The surface this binder covers is a helical face of a bacterial DUF465 domain-containing protein. Leucine, isoleucine and threonine side chains run along its middle, with glutamates and a proline toward one end and lysine and arginines toward the other.

The target sequence is: MTTDSQLLKDQLLRTDHGFRQLAEQHHVLDTRLDQLSSQHILSEPEQLERITLKKRKLRLKHRMQHILRRHVDPPTA

The starting design, a 91-residue minibinder that meets this face with its second and fourth helices, is: SKEAEKKAEEGLSPGERAADRAVRRGLREVFKLLEGALMTEDPRDFRSRMRAARPTLLALLRAPASPYTRARVRAFYAAYQLIARNAGNPQ

Co-folded model of the target and the binder:
Amino acid sequence: MTTDSQLLKDQLLRTDHGFRQLAEQHHVLDTRLDQLSSQHILSEPEQLERITLKKRKLRLKHRMQHILRRHVDPPTA
Amino acid sequence: SKEAEKKAEEGLSPGERAADRAVRRGLREVFKLLEGALMTEDPRDFRSRMRAARPTLLALLRAPASPYTRARVRAFYAAYQLIARNAGNPQ
């Protein structure tokens, strides 16, 4: 099996509850951000929400990337 | 928008319009505090702004206002809760 970041991510989603929780939260934020992006005009509370969710999404991405770096697999010969 | 605010005042008495405008002024102050909290990199400044916004928001939740303005207050409170839950504590 050739291991890369996506294969490792898929393995962690199946086996690591903490990583799966981060990925689920990231997906929820993506969905909400897409909804906000589809609107022509954002209210002031929606503007605050968008900034907040973007910051949270970035932090989740960084935490997931940190976990992936700790689980680096060597290539199989 | 300003057009929606003007429409929300239609049918209100002068006293009701004044109360509605006072609530909307409070929301502008809350917006400034919450926007500042999101923009600061200083965790003490973040906490200070959040502490200043909360009592204003709680008072606005209890204040009489048009249905449109009351919906805005609830939306601002939800935004406040979201910001607080996602706390700007330094990593």

All structures and binding outcomes here are computed predictions, and none comes from an experiment.

What happens with Asn89→Gly, in a binder loop where the asparagine has no lasting contact with the target? Predicted affinity is higher, and this candidate becomes the working design, the base for further substitutions. Gly89 only grazes the target's Arg59, so the gain may come from glycine's backbone freedom more than from contact.

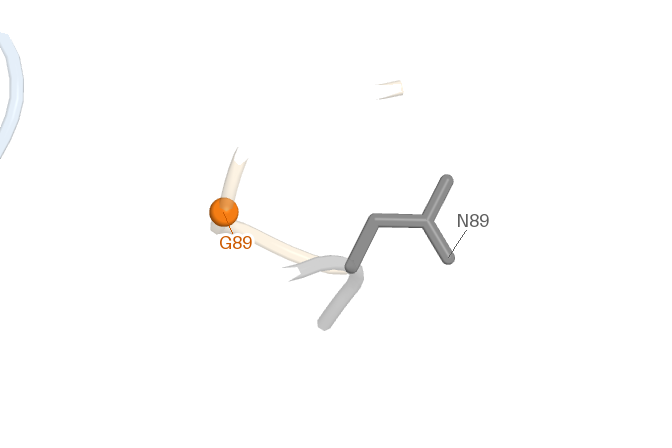
Asn89→Gly, with the old binder overlaid on the new pose and no target residue near enough to draw; close-ups show old side chains gray, new ones orange and target residues blue. In every panel, a dashed line is a polar contact in that particular model; the text counts only contacts that most of the models share.

How does Gly89→Asp fare, given that the glycine lies just within reach of the target's Arg59? Computed binding goes down sharply, and Gly89 stays. No reliable bound arrangement emerges. An acid near an arginine looks attractive, but both aspartate and asparagine trail glycine, which suggests that the loop prefers having no side chain here.

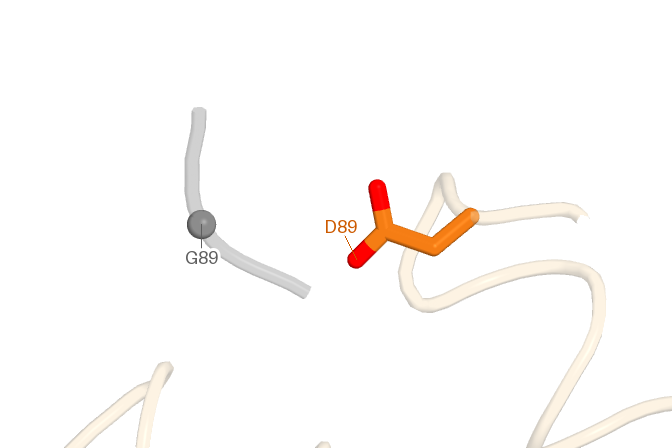
Gly89→Asp, overlaid on the earlier pose, with no target residue near enough to draw.

What does Phe31→Leu do in the second helix, where the ring rests on the target's Glu44 and Leu48? The candidate is predicted to bind far worse and cannot be placed with confidence. Leucine is still hydrophobic, so the ring's size and flat face probably matter.

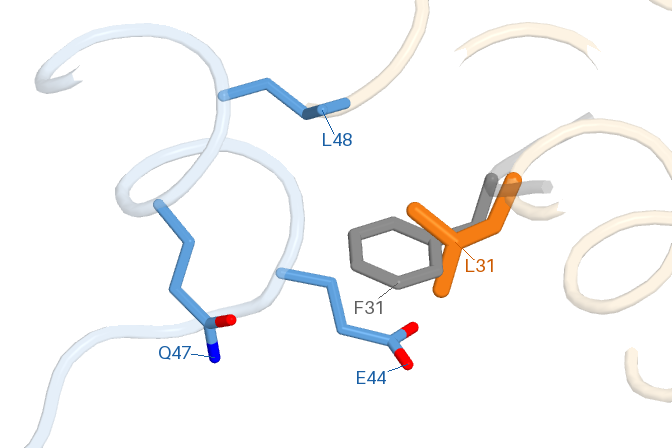
Phe31→Leu, overlaid on the earlier pose beside target Glu44, Gln47 and Leu48.

What about Arg17→Lys together with Asn86→Leu? The binder's Arg17 makes no steady target contact, while its Asn86, in the fourth helix, touches target Thr52 and Arg56, hydrogen-bonds to Arg56 and has a backbone hydrogen bond with Arg59. The pair comes out ahead in the prediction, and both enter the working design. Leu86 keeps Thr52 and the backbone bond but gives up Arg56, and binder Leu82 leaves target Leu53. These contacts do not explain the gain. Leucine's preference for helices might help, but neither substitution can be credited alone.

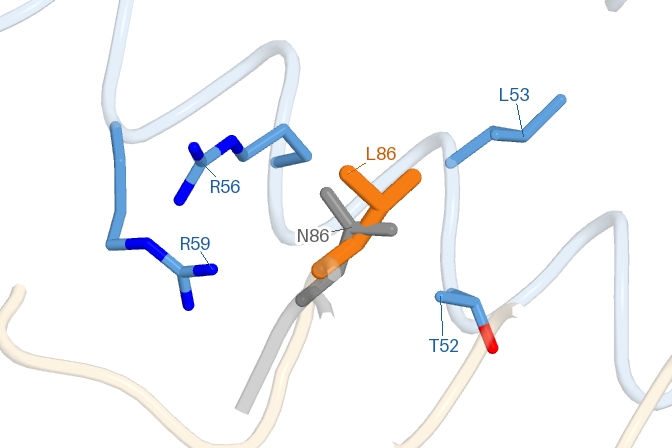
Asn86→Leu, with target Thr52, Leu53, Arg56 and Arg59.

What follows from Ala75→Val with Phe76→Trp, where the alanine touches target Pro45 and the phenylalanine covers Glu44, Pro45 and Leu48? Predicted affinity is much lower, and the complex becomes uncertain. Enlarging both neighbours may crowd the area around Pro45, though this candidate cannot separate their effects.

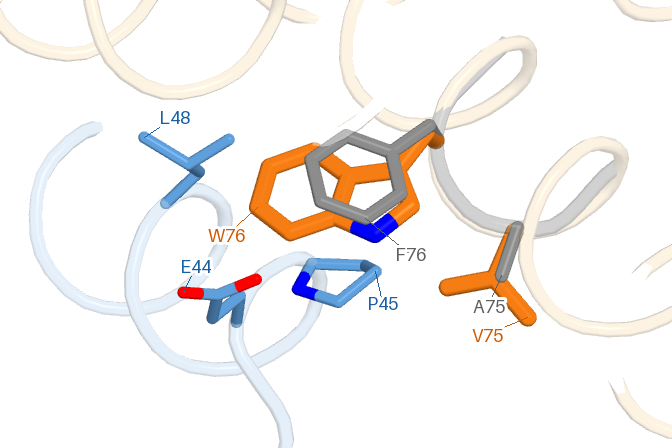
Ala75→Val and Phe76→Trp, overlaid on the earlier pose beside target Glu44, Pro45 and Leu48.

And Leu38→Lys? This leucine lies against the target's Leu48, Ile51 and Thr52 and makes a backbone hydrogen bond with Lys55. The candidate is expected to be a far weaker binder, with no dependable placement. Lysine would bring a charge into a largely nonpolar patch near another positive charge, which is probably costly.

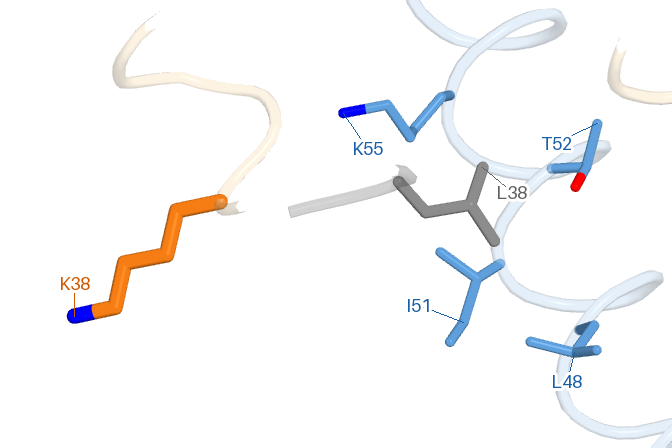
Leu38→Lys, overlaid on the earlier pose beside target Leu48, Ile51, Thr52 and Lys55.

What does Phe76→Trp do by itself, replacing the ring over target Glu44, Pro45 and Leu48? Computed binding goes down steeply, and the binder's position is again unresolved. Tryptophan is therefore enough to cause a large loss without Val75, plausibly because its double ring does not fit.

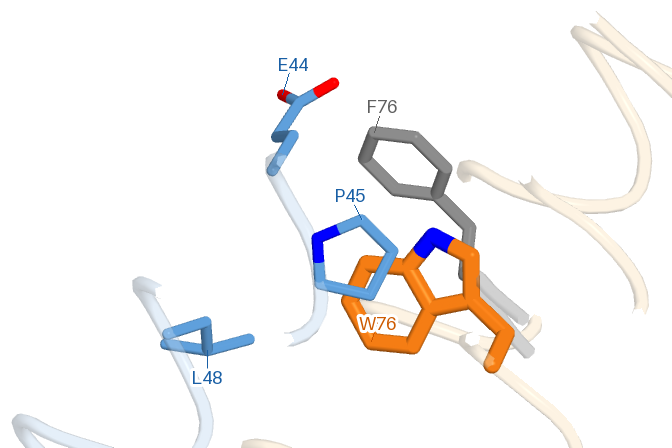
Phe76→Trp, with target Glu44, Pro45 and Leu48.

How do Phe31→Asn and Ile83→Leu fare together, when the phenylalanine contacts target Glu44 and Leu48 and the isoleucine contacts Thr52? They come out far behind in the prediction, without a convincing complex. Losing the ring is a likely cause, given the earlier leucine at position 31, but Leu83's share is unknown.

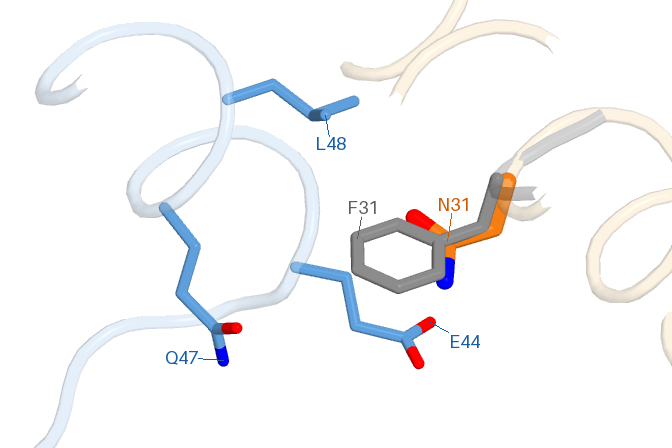
Phe31→Asn, overlaid on the earlier pose beside target Glu44, Gln47 and Leu48.

What if Phe76→Tyr is paired with Leu86→Thr? The phenylalanine sits on target Glu44, Pro45 and Leu48, and the leucine meets Thr52 and has the backbone bond with Arg59. Predicted affinity is lower, though the drop is less severe than with tryptophan. Tyr76 keeps Glu44 and Pro45 and hydrogen-bonds to Glu44, but leaves Leu48, and the salt bridge from binder Arg72 to Glu44 disappears. Thr86 touches Thr52 and Arg56 without the backbone bond. The hydroxyl may displace a more useful ion pair, although either substitution could be responsible.

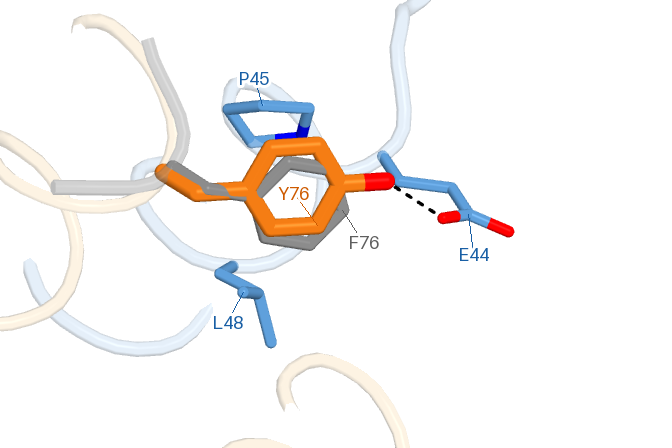
Phe76→Tyr, with target Glu44, Pro45 and Leu48.

Where do Phe76→Arg and Ala87→Trp lead, replacing the ring on target Glu44, Pro45 and Leu48 and an alanine that just brushes Arg59? The candidate is predicted to bind much worse and has no trustworthy bound structure. Arginine could in principle pair with Glu44, but it probably cannot reproduce the ring's packing. The bulk of Trp87 may also contribute.

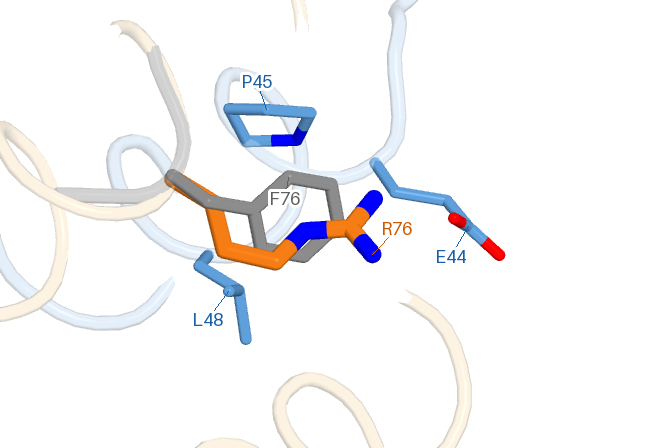
Phe76→Arg, overlaid on the earlier pose beside target Glu44, Pro45 and Leu48.

What comes of Phe31→Leu with Arg72→Lys, changing both the ring on target Glu44 and Leu48 and the salt bridge to Glu44? Computed binding goes down a long way. The binder is modelled at a different site, with Leu31 on target Leu68 and Val72, and Lys72 touching that valine and hydrogen-bonding to its backbone. The move likely reflects a weakened original interface. Since Phe31→Leu is damaging alone, this says little about lysine.

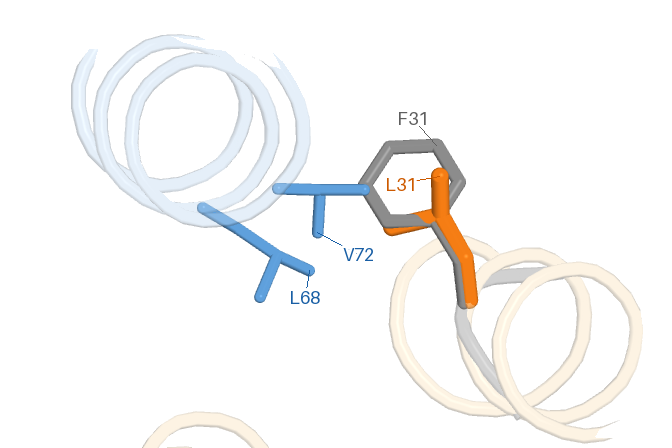
Phe31→Leu, with the old binder overlaid on the new pose beside target Leu68 and Val72.

How about Leu34→Tyr with Ile83→Met, where the leucine meets target Leu48 and the isoleucine meets Thr52? A much weaker binder is expected, and the prediction settles on no clear arrangement. Tyrosine may be too large beside Leu48, or flexible methionine may fit less well than isoleucine; the pairing leaves this open.

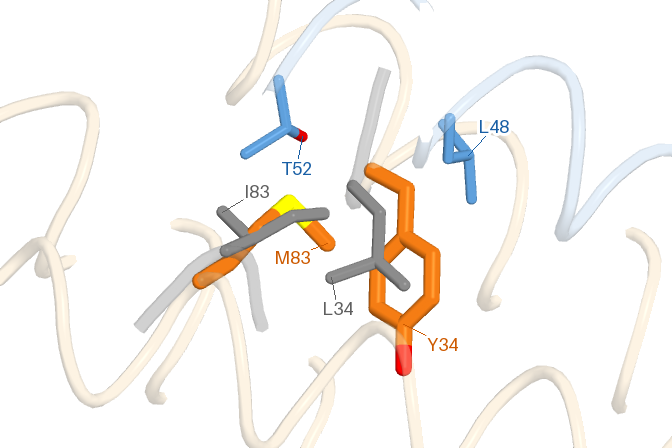
Leu34→Tyr and Ile83→Met, overlaid on the earlier pose beside target Leu48 and Thr52.

What is the effect of Met39→Trp with Ala79→Val, when the methionine lies on target Ile51 and the alanine on Pro45 and Leu48? Predicted affinity is far lower. The binder relocates, placing Trp39 against target Leu58, Lys61, His62 and Gln65, and Val79 against Phe19, Met64 and Leu68. Added bulk at either position could be what dislodges it.

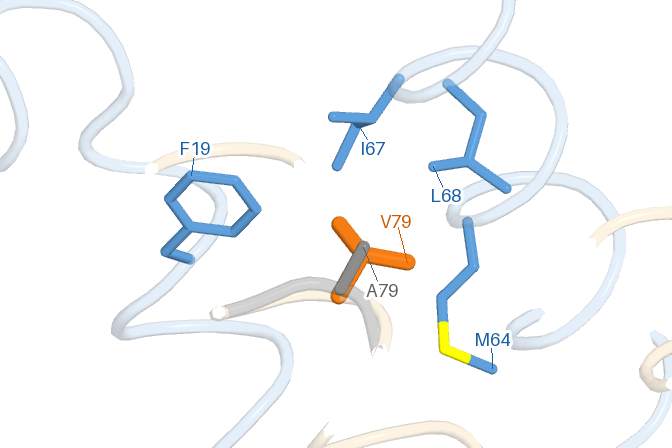
Ala79→Val, with the old binder overlaid on the new pose beside target Phe19, Met64, Ile67 and Leu68.

And Ala79→Val alone, at that contact with target Pro45 and Leu48? It comes out far behind in the prediction, with no secure placement. Alanine's methyl group apparently fills the available space, so even a modest enlargement may hold the helices apart.

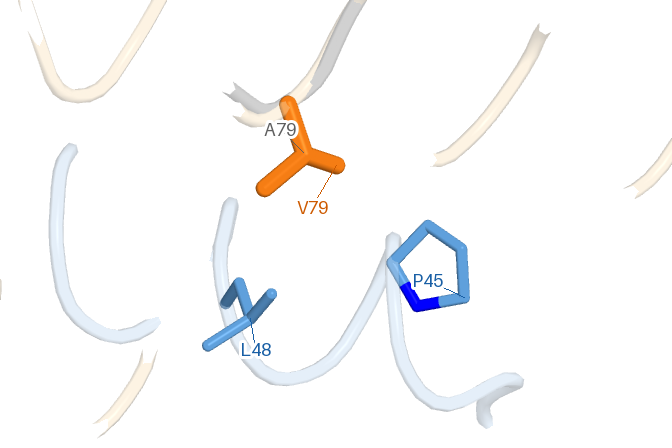
Ala79→Val, overlaid on the earlier pose beside target Pro45 and Leu48.

What does Ile83→His do where the isoleucine rests on the target's Thr52? The candidate is predicted to bind far worse. His83 reaches target Leu48, Glu49 and Thr52, and the binder shifts. Its Phe31 trades Glu44 for Gln47 and Ile51, its Glu35 gains Ile51, and its Leu38 loses Leu48 and Thr52. The polar ring seems to make its contacts at the expense of the surrounding fit.

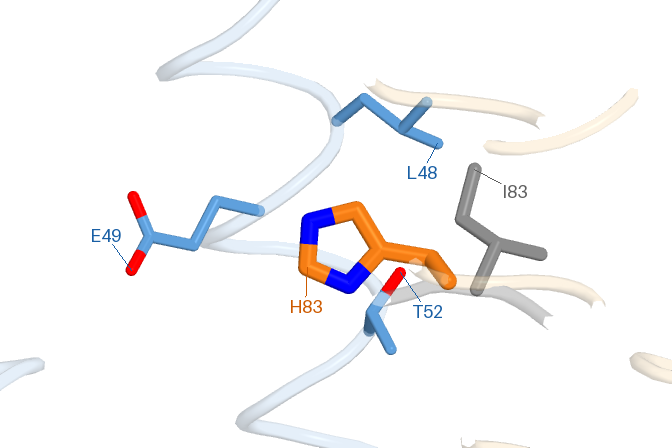
Ile83→His, with target Leu48, Glu49 and Thr52.

How does the more flexible side chain of Ile83→Gln fare at the same contact with target Thr52? Computed binding again goes down sharply. Gln83 touches target Leu48, Glu49 and Thr52 and hydrogen-bonds to the threonine, but the binder slides. Its Phe31 moves from Glu44 and Leu48 to Gln47 and Ile51, its Glu35 gains Ile51, and its Leu34 loses Leu48. The hydrogen bond apparently cannot repay the disturbed packing.

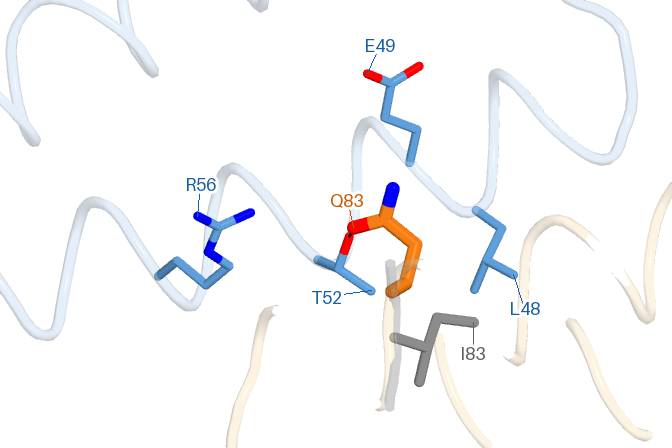
Ile83→Gln, with target Leu48, Glu49, Thr52 and Arg56.

What does the charge reversal Glu35→Arg do at a residue that only skims the target's Leu48? Predicted affinity is essentially unchanged, and the working design keeps Glu35. Arg35 lightly touches target Leu48 and Ile51, while binder Leu38 gains packing with Lys55, and Leu86 with Lys55 and Arg59. The position is probably too peripheral for its charge to matter much.

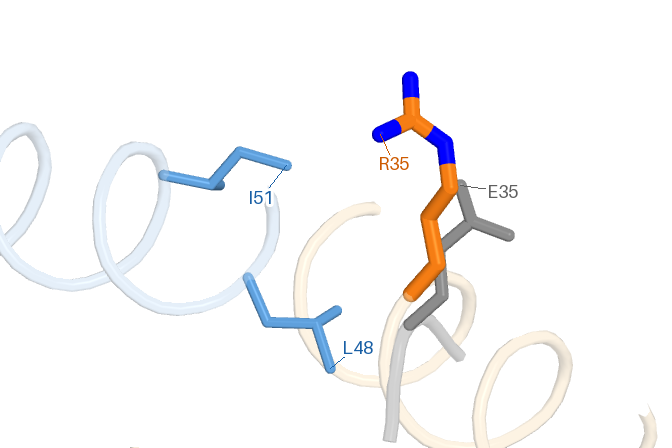
Glu35→Arg, with target Leu48 and Ile51.

What of Ala79→Leu, which puts a longer side chain where alanine meets target Pro45 and Leu48? This is expected to be a much weaker binder, and no reliable complex appears. Leucine suits helices better than valine does, so their shared result points to size as the likely problem.

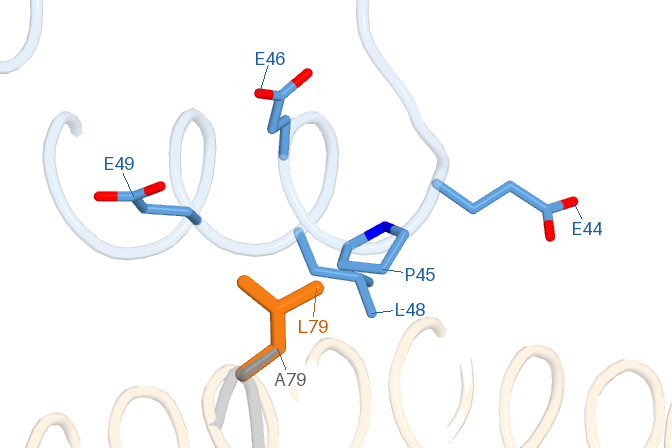
Ala79→Leu, overlaid on the earlier pose beside target Glu44, Pro45, Glu46, Leu48 and Glu49.

What of Ala87→Leu, which puts a longer side chain where alanine brushes target Arg59? Computed binding goes up, and Leu87 joins the working design. It lies against target Thr52, Lys55 and Arg56. There seems to be room here, and the long carbon stems of lysine and arginine offer nonpolar surface despite their charged tips.

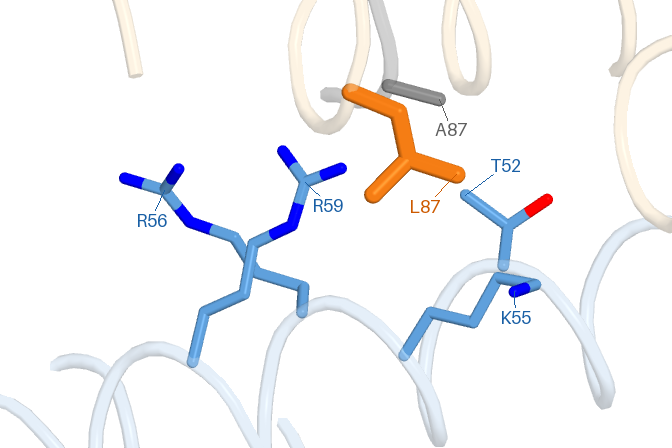
Ala87→Leu, with target Thr52, Lys55, Arg56 and Arg59.

The best design of the series carries Arg17→Lys, Asn86→Leu, Ala87→Leu and Asn89→Gly. It is predicted to bind far better than the start, with a confidently modelled interface.

Its sequence is: SKEAEKKAEEGLSPGEKAADRAVRRGLREVFKLLEGALMTEDPRDFRSRMRAARPTLLALLRAPASPYTRARVRAFYAAYQLIARLLGGPQ

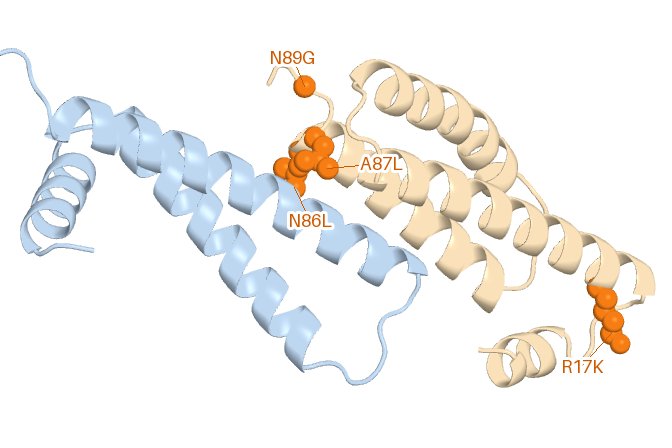
The whole final complex, with the target pale blue, the binder pale orange and side chains that differ from the start as orange spheres.

So what does this target want from a binder? The predictions favor a closely fitted nonpolar surface over its Pro45, Leu48, Ile51 and Thr52. On the binder, that means phenylalanine at 31 and 76, leucine at 38, a small alanine at 79 and a nonpolar residue such as isoleucine at 83. Binder Leu34, Met39, Ala75 and Leu82 complete the packing, and Arg72 pairs with target Glu44, though none of these is varied alone. Toward the target's basic end, the predictions favor leucine at binder position 87 and glycine at 89, with Leu86 supported only in company with Lys17.

They argue against shrinking the ring at 31, enlarging 76 or 79, placing a charge at 38, making 83 polar or putting aspartate at 89. Added hydrophobic bulk is favored at the interface's edge, where there appears to be space, while the centre does best with the shapes it already has.